Client: The target is the bacterial peptide methionine sulfoxide reductase MsrB.

Target sequence: MSAAREPAPEELRWKHVVELARSGNELPPRRVEKSDAEWRAQLTDEQYHVTREKGTERAFSSEMCALFTPGRYHCVCCGTPLFDSTSKFDSRTGWPSFTQPLERGIVAYHLDTSYGMQRIEATCNVCDAHLGHVFPDGPPPSGLRFCINAVSLEKAKAAE

Starting minibinder: MEIIALLDKDKDYDGDPIEQYLVKKDGKYYIMISYYDSEKKKYEETLFPFKKLYVNGKEYKGQ

The predicted pose of the binder on its target:
């Protein structure tokens, strides 16, 4: 039977990230939009700087890099679950690193040529928070390294 | 395809080179990322258009 049933989605790979960054991201399942003042009232100065002003935390500045207990990592701004502990790995870079988001469409990708090279910025697709960058230098099977600012995330325990 | 300049050199998770180059292909400039694809077990190249890039004080205009 060769029915036209859609196959199960492939794991996200570099080619998919590149296409999303080049051609446009998927519509998110929801949007959270707030004024700059509303975000400032909700976030610490460092959280605001990183997530709303595209800042970068210092390498090895958070215990989150060494945290591998079960749980989900949520956007610190809007609370959307973005990554799961099962995709977290030790990249030896000083930032928490993941091989996949929880699902397609919750992370958005943007071309970034700052610093004289090509990077791909990762943002929360629900609220536009800057998270970090994604690289094709991660471990198999995805080959991806989502290099994420710990300040942009909040970890929750795994649900029972 | 003509390599114009090395933009960045690093290593991936397994210690294999990952590099970026300014390249010229079919008369147009691109940034190329060269990386090892562990699924395909070979090096792959991804080309990116760009507006403007400075390399050693020289300006290059892309797409």
């Amino acid at each position: 039977m060769s029915a036209a049933r859609e196959p199960a989605p492939e794991e996200l790979r570099w080619k998919h990230v590149v296409e999303l960054a080049r051609s446009g991201n998927e519509l998110p399942p929801r949007r959270v939009e707030k004024s700059d003042a509303e975000w400032r009232a909700q976030l610490t100065d460092e959280q605001y700087h990183v997530t709303r002003e595209k800042g970068t935390e210092r390498a090895f500045s958070s215990e989150m890099c060494a945290l591998f207990t079960p749980g989900r990592y949520h956007c610190v701004c809007c609370g959307t679950p973005l990554f799961d502990s099962t995709s977290k790995f030790d990249s030896r870079t000083g930032w928490p690193s993941f091989t996949q988001p929880l699902e397609r469409g919750i992370v958005a990708y943007h071309l970034d040529t700052s610093y004289g090279m090509q990077r791909i910025e990762a943002t929360c697709n629900v609220c536009d928070a800057h998270l970090g960058h994604v690289f094709p230098d991660g471990p198999p099977p995805s080959g991806l390294r989502f290099c994420i600012n710990a300040v942009s995330l909040e970890k929750a325990k795994a649900a029972e | 395809m003509e390599i114009i300049a090395l933009l960045d050199k690093d290593k991936d998770y397994d210690g294999d080179p990952i590099e970026q180059y300014l390249v010229k292909k079919d008369g147009k400039y691109y940034i190329m990322i060269s990386y090892y694809d562990s699924e395909k077990k070979k090096y792959e190249e991804t080309l990116f258009p760009f507006k403007k890039l400075y390399v050693n004080g020289k300006e290059y205009k892309g797409q």

Consultant: Every structure and binding outcome here is computed, and none is measured.

Client: The first trial changes the binder's Gln20 to Phe and Phe48 to Asn. What do the old residues do, and what follows?

Consultant: Gln20 rests against the target's Gln118 and hydrogen-bonds to its backbone. Phe48, on a strand, contacts the target's Trp14, Val18, Leu111, Gln118 and Ile120. The pair is predicted to diminish binding sharply, leaving no reliable placement. Losing either a hydrogen bond or a ring on a largely hydrophobic patch could explain it.

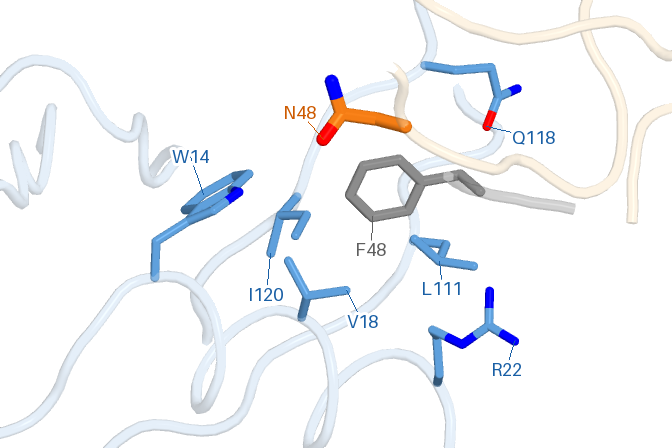
Phe48 to Asn near the target's Trp14, Val18 and Leu111, with the old side chain gray, the new one orange and target residues blue. The close-ups each come from a single predicted structure, whose polar contacts are dashed; the text counts only contacts that most of the models share.

Client: What about Ile31 to Val with Tyr35 to Asn? On their shared strand, Ile31 touches the target's Gln118, and Tyr35 its Trp14 and Pro136.

Consultant: That is a large predicted loss, with no dependable pose. Both side chains shrink, probably giving up close contact, but neither can be singled out.

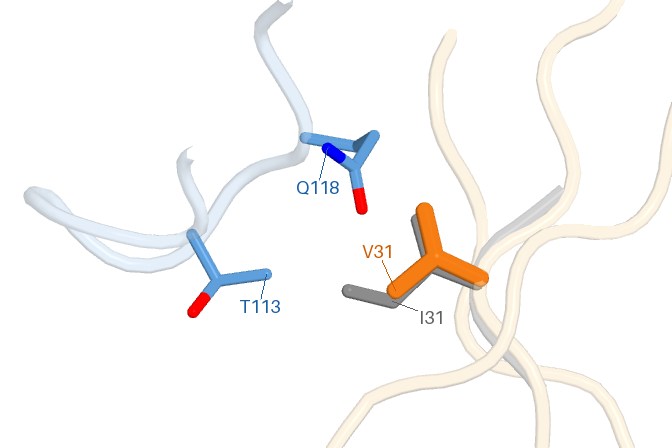
Ile31 to Val, overlaid on the earlier pose, near the target's Thr113 and Gln118.

Client: And Phe48 to Ile alone, at the patch around the target's Val18 and Leu111?

Consultant: This is expected to be a much weaker binder, and its position is uncertain. Isoleucine is hydrophobic too, so the patch probably needs the ring's reach or flat shape.

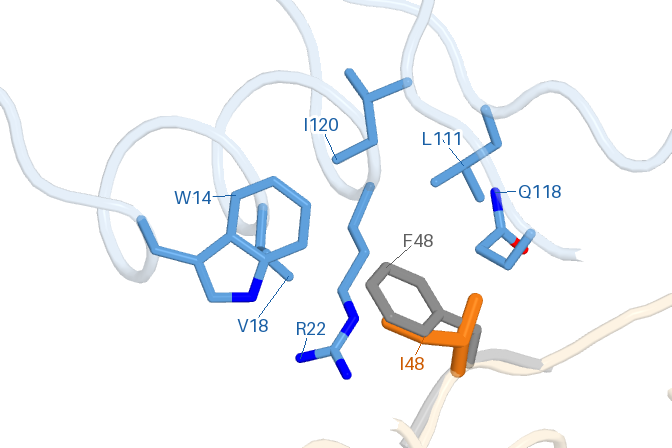
Phe48 to Ile, overlaid on the earlier pose, near the target's Trp14, Val18 and Leu111.

Client: Next comes Phe48 to Val at that patch, with Asp12 to Tyr. Asp12, in a loop, touches the target's Asp137.

Consultant: The combination is predicted to be very damaging, with no trustworthy complex. Valine is smaller still than isoleucine, which fits a need for the ring, though Tyr12 may contribute. The starting sequence remains the best design so far.

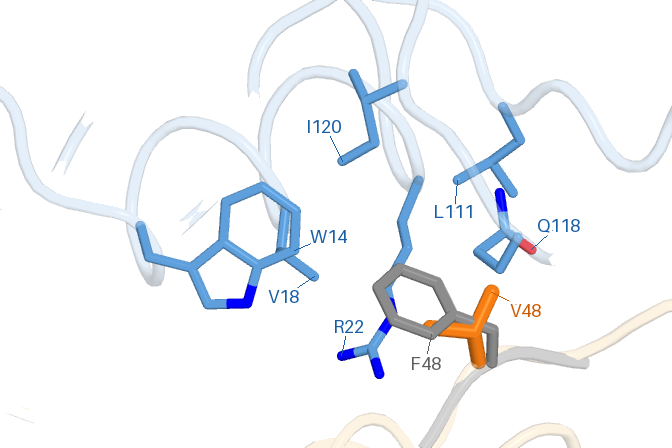
Phe48 to Val, overlaid on the earlier pose, near the target's Trp14, Val18 and Leu111.

Client: How does Lys9 to Pro fare? This loop lysine has no consistent contact with the target.

Consultant: It is a predicted gain and is carried forward. The binder shifts, and Pro9 meets the target's Met117. Binder residues Asp10 and Tyr13 now touch the target's Tyr115, with Asp10 making a backbone-to-backbone hydrogen bond to it. Meanwhile Asp8, Asp12 and Tyr13 leave the target's Met117, Asp137 and Phe89, respectively. Proline restricts the backbone and may hold the loop in a better-fitting shape.

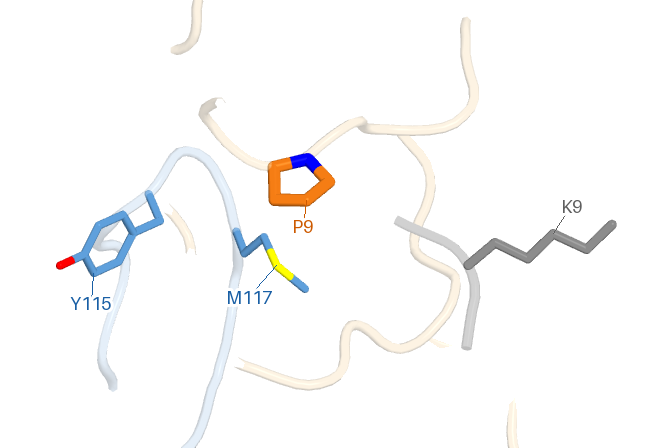
Lys9 to Pro near the target's Tyr115 and Met117, with the old binder overlaid on the new pose.

Client: Then Pro17 to Trp, where the loop proline lies against the target's Met117?

Consultant: That is predicted to boost binding, so Trp17 joins the best design so far. It keeps the Met117 contact, while neighboring Asp16 gains the target's Trp95 and Cys147. A broad ring suits methionine's nonpolar side chain, and replacing proline may also let Asp16 settle in.

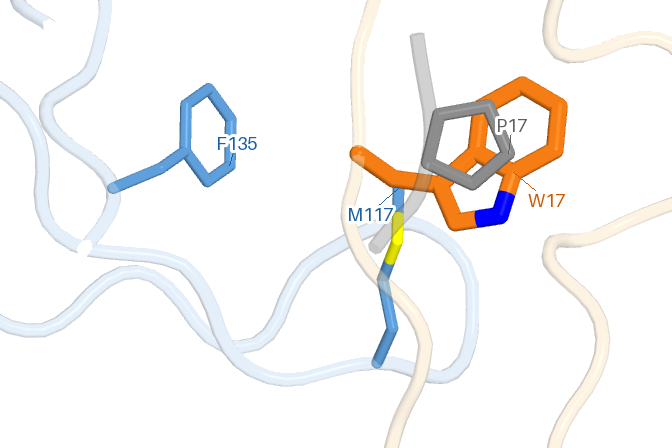
Pro17 to Trp near the target's Met117 and Phe135.

Client: Suppose we change Trp17 to Asp, at that same Met117 contact.

Consultant: The predicted loss is severe, and no clear pose emerges. Proline and tryptophan both offer methionine a nonpolar surface, which small, charged aspartate probably cannot supply.

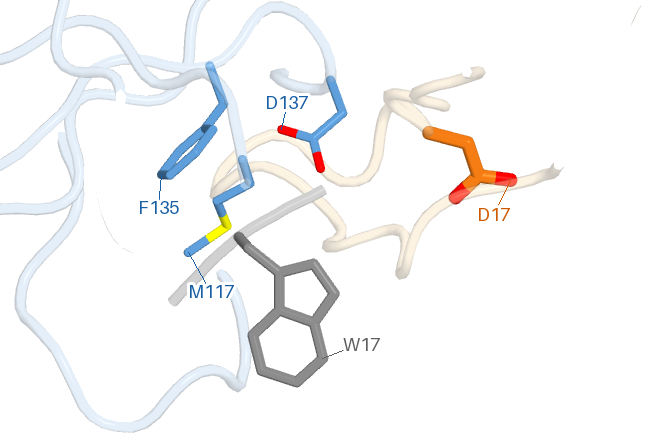
Trp17 to Asp, overlaid on the earlier pose, near the target's Met117, Phe135 and Asp137.

Client: What of Ser34 to Thr, at a strand position with no lasting target contact?

Consultant: It is predicted to be tolerated, making little difference, and is not kept. Thr34 only grazes the target's Pro136, and the binder's Ile33 picks up the target's Gln118. The extra methyl group seems too peripheral to matter.

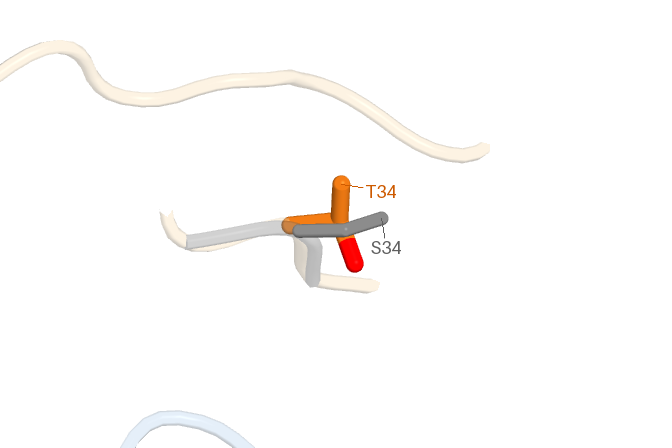
Ser34 to Thr, with no target residue close enough to be drawn.

Client: And Ile18 to Trp? This loop isoleucine nestles against the target's Phe135, Pro136 and Asp137.

Consultant: Expect a far weaker binder, with no convincing placement. Isoleucine may already fill the available space, leaving too little room for tryptophan.

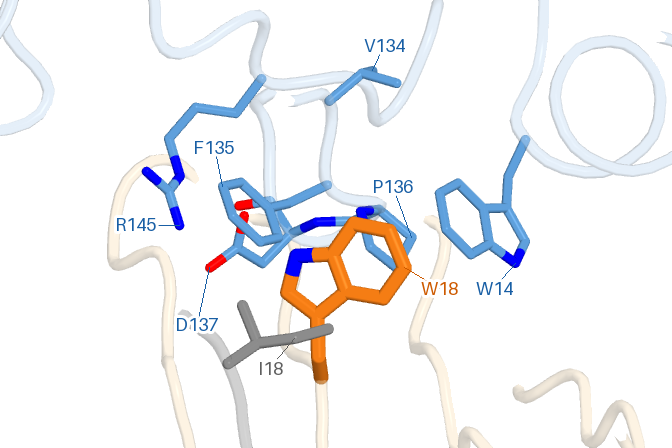
Ile18 to Trp, overlaid on the earlier pose, near the target's Phe135, Pro136 and Asp137.

Client: The next trial is Asp10 to Trp. In the best design so far, Asp10 touches the target's Tyr115, and their backbones share a hydrogen bond.

Consultant: The change is predicted to be highly damaging, and the pose becomes unreliable. Tryptophan could make the same backbone bond in principle, so its side chain may disturb the loop that positions it.

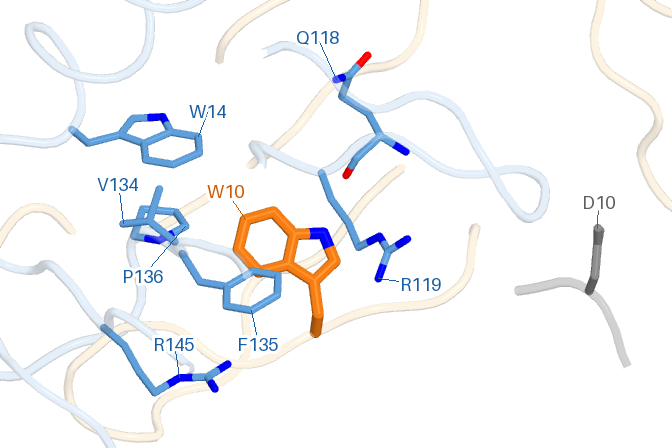
Asp10 to Trp, overlaid on the earlier pose, near the target's Arg119, Phe135 and Arg145.

Client: How about Asp10 to Leu, at the same contact with the target's Tyr115?

Consultant: This too is a large predicted loss, without a settled pose. Leucine branches much as aspartate does but is nonpolar, suggesting that charge or polarity matters here.

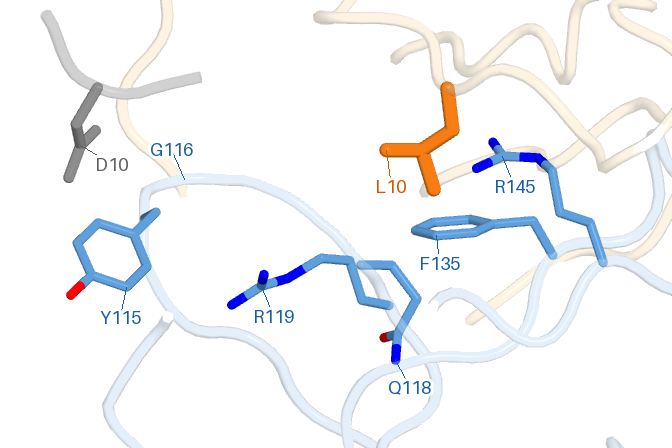
Asp10 to Leu, overlaid on the earlier pose, near the target's Tyr115, Arg119 and Arg145.

Client: What happens with Glu39 to Val? This loop glutamate touches and forms a salt bridge with the target's Arg13, but also sits near the target's like-charged Glu10.

Consultant: It is predicted to diminish binding greatly, and the arrangement is uncertain. Valine would remove both the repulsion and the salt bridge, so the bridge appears to matter more.

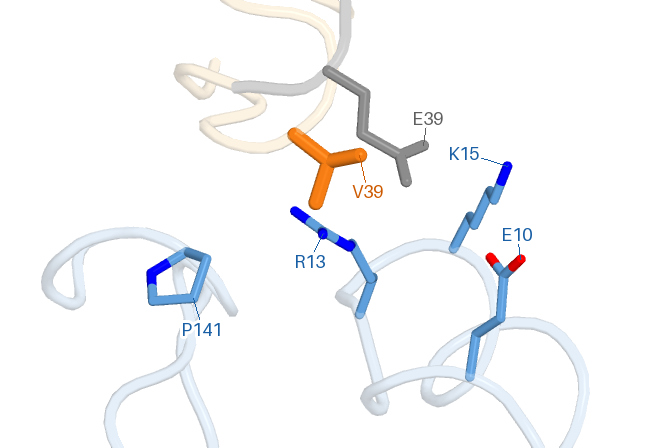
Glu39 to Val, overlaid on the earlier pose, near the target's Glu10, Arg13 and Lys15.

Client: Back at the binder's contact with the target's Tyr115, what does Asp10 to His do?

Consultant: The variant is expected to be a much weaker binder, again lacking a credible pose. Polarity alone seems insufficient. Tryptophan, leucine and histidine are all larger than aspartate and lack its negative charge, so the loop may need either feature; the contacts don't settle which.

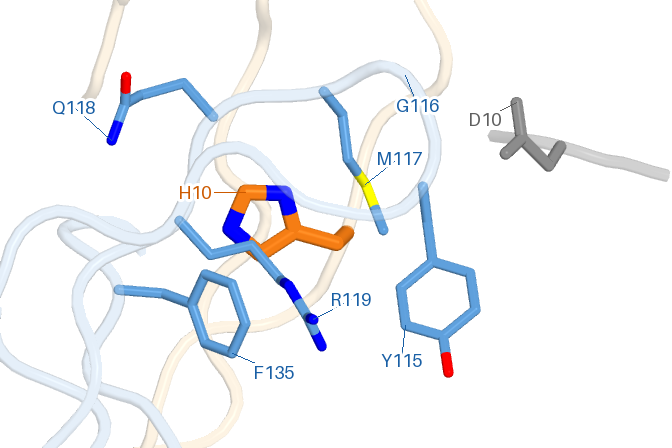
Asp10 to His, overlaid on the earlier pose, near the target's Tyr115, Met117 and Arg119.

Client: Now take Leu7 to Met with Glu39 to Asp. Loop residue Leu7 only brushes the target's Gly116, while Glu39 pairs with its Arg13, close to its Glu10.

Consultant: Together they are predicted to be advantageous, and both are carried forward. Met7 still just brushes Gly116. Asp39 keeps the salt bridge, with less contact along Arg13, and no longer crowds Glu10. The shorter acid may ease repulsion, but the trial cannot separate the two changes.

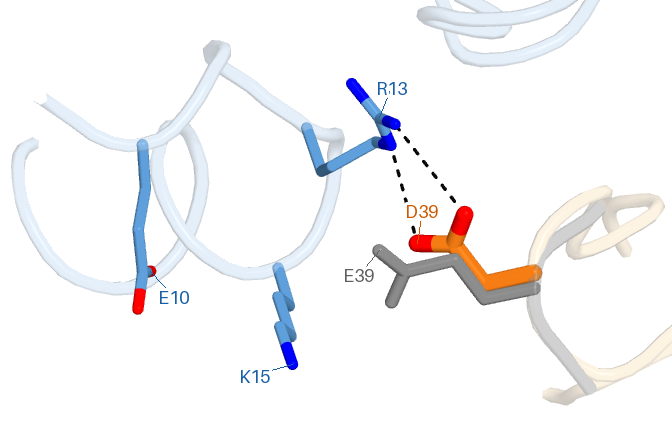
Glu39 to Asp near the target's Glu10, Arg13 and Lys15.

Client: And Gln20 to Leu? This loop glutamine now contacts the target's Met117 and Gln118, hydrogen-bonding to the latter's backbone.

Consultant: A steep loss is predicted, with no well-defined pose. Leucine, like the earlier phenylalanine, has no side-chain amide, so the missing hydrogen bond is the likely cause.

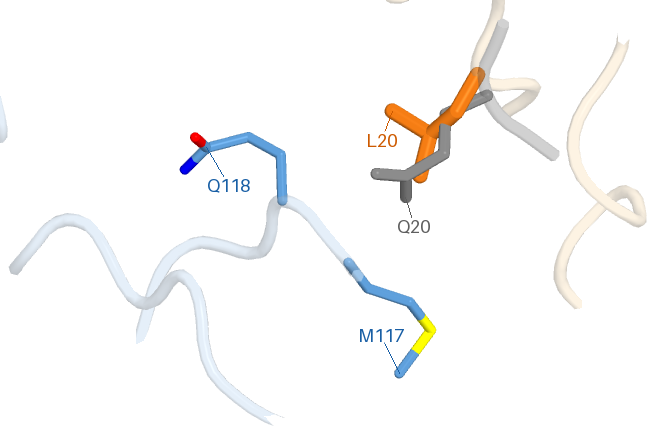
Gln20 to Leu, overlaid on the earlier pose, near the target's Met117 and Gln118.

Client: What about Ser38 to Pro, where the loop serine skims the target's Pro140 and Pro141?

Consultant: Predicted binding is essentially unchanged, so serine stays. Pro38 rests on Pro141, and the binder's Asp39 lies closer against the target's Arg13, but these contacts apparently add little.

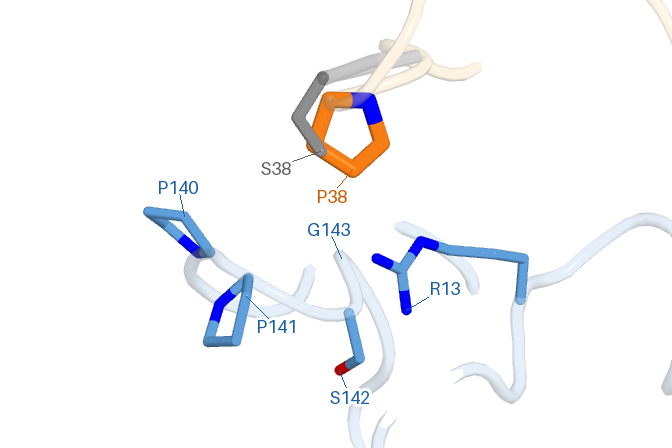
Ser38 to Pro near the target's Arg13, Pro140 and Pro141.

Client: Which design is best overall?

Consultant: The one combining Leu7 to Met, Lys9 to Pro, Pro17 to Trp and Glu39 to Asp. It is expected to be a far stronger binder than the start, with a confidently modelled interface.

Final sequence: MEIIALMDPDKDYDGDWIEQYLVKKDGKYYIMISYYDSDKKKYEETLFPFKKLYVNGKEYKGQ

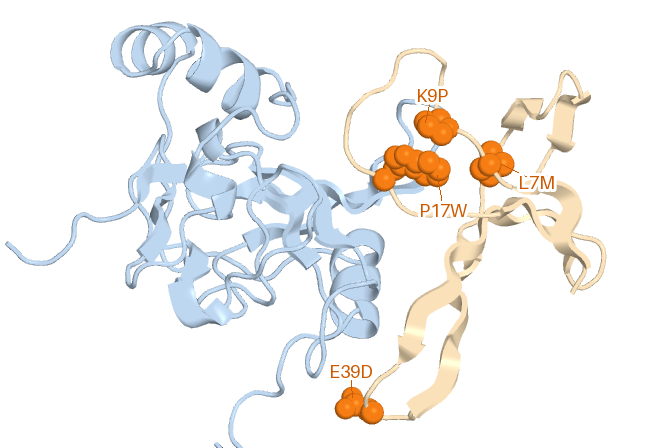
The final complex, with the target pale blue, the binder pale orange and side chains that differ from the start as orange spheres.

Client: So what does this target want from a binder?

Consultant: The predictions favor nonpolar side chains of the right shape: Pro9 and Trp17 against the target's Met117, Ile18 by its Phe135 and Pro136, and Phe48 on its Val18 and Leu111. They also favor retaining Ile31 and Tyr35, though these were only changed together.

Among polar residues, they favor Asp10 beside the target's Tyr115, Gln20 bonding to its Gln118 backbone, and an acid at binder position 39 for its Arg13. The modelled interface also uses a salt bridge from Asp16 to the target's Arg145, and hydrogen bonds from Tyr13, Thr46 and the Leu47 backbone to its Arg119, Trp14 and Arg22, respectively, though no trial changes those residues.

In the binder, the predictions argue against shrinking Phe48, putting aspartate at 17 or tryptophan at 18, replacing Asp10 with larger residues, or making positions 20 and 39 hydrophobic.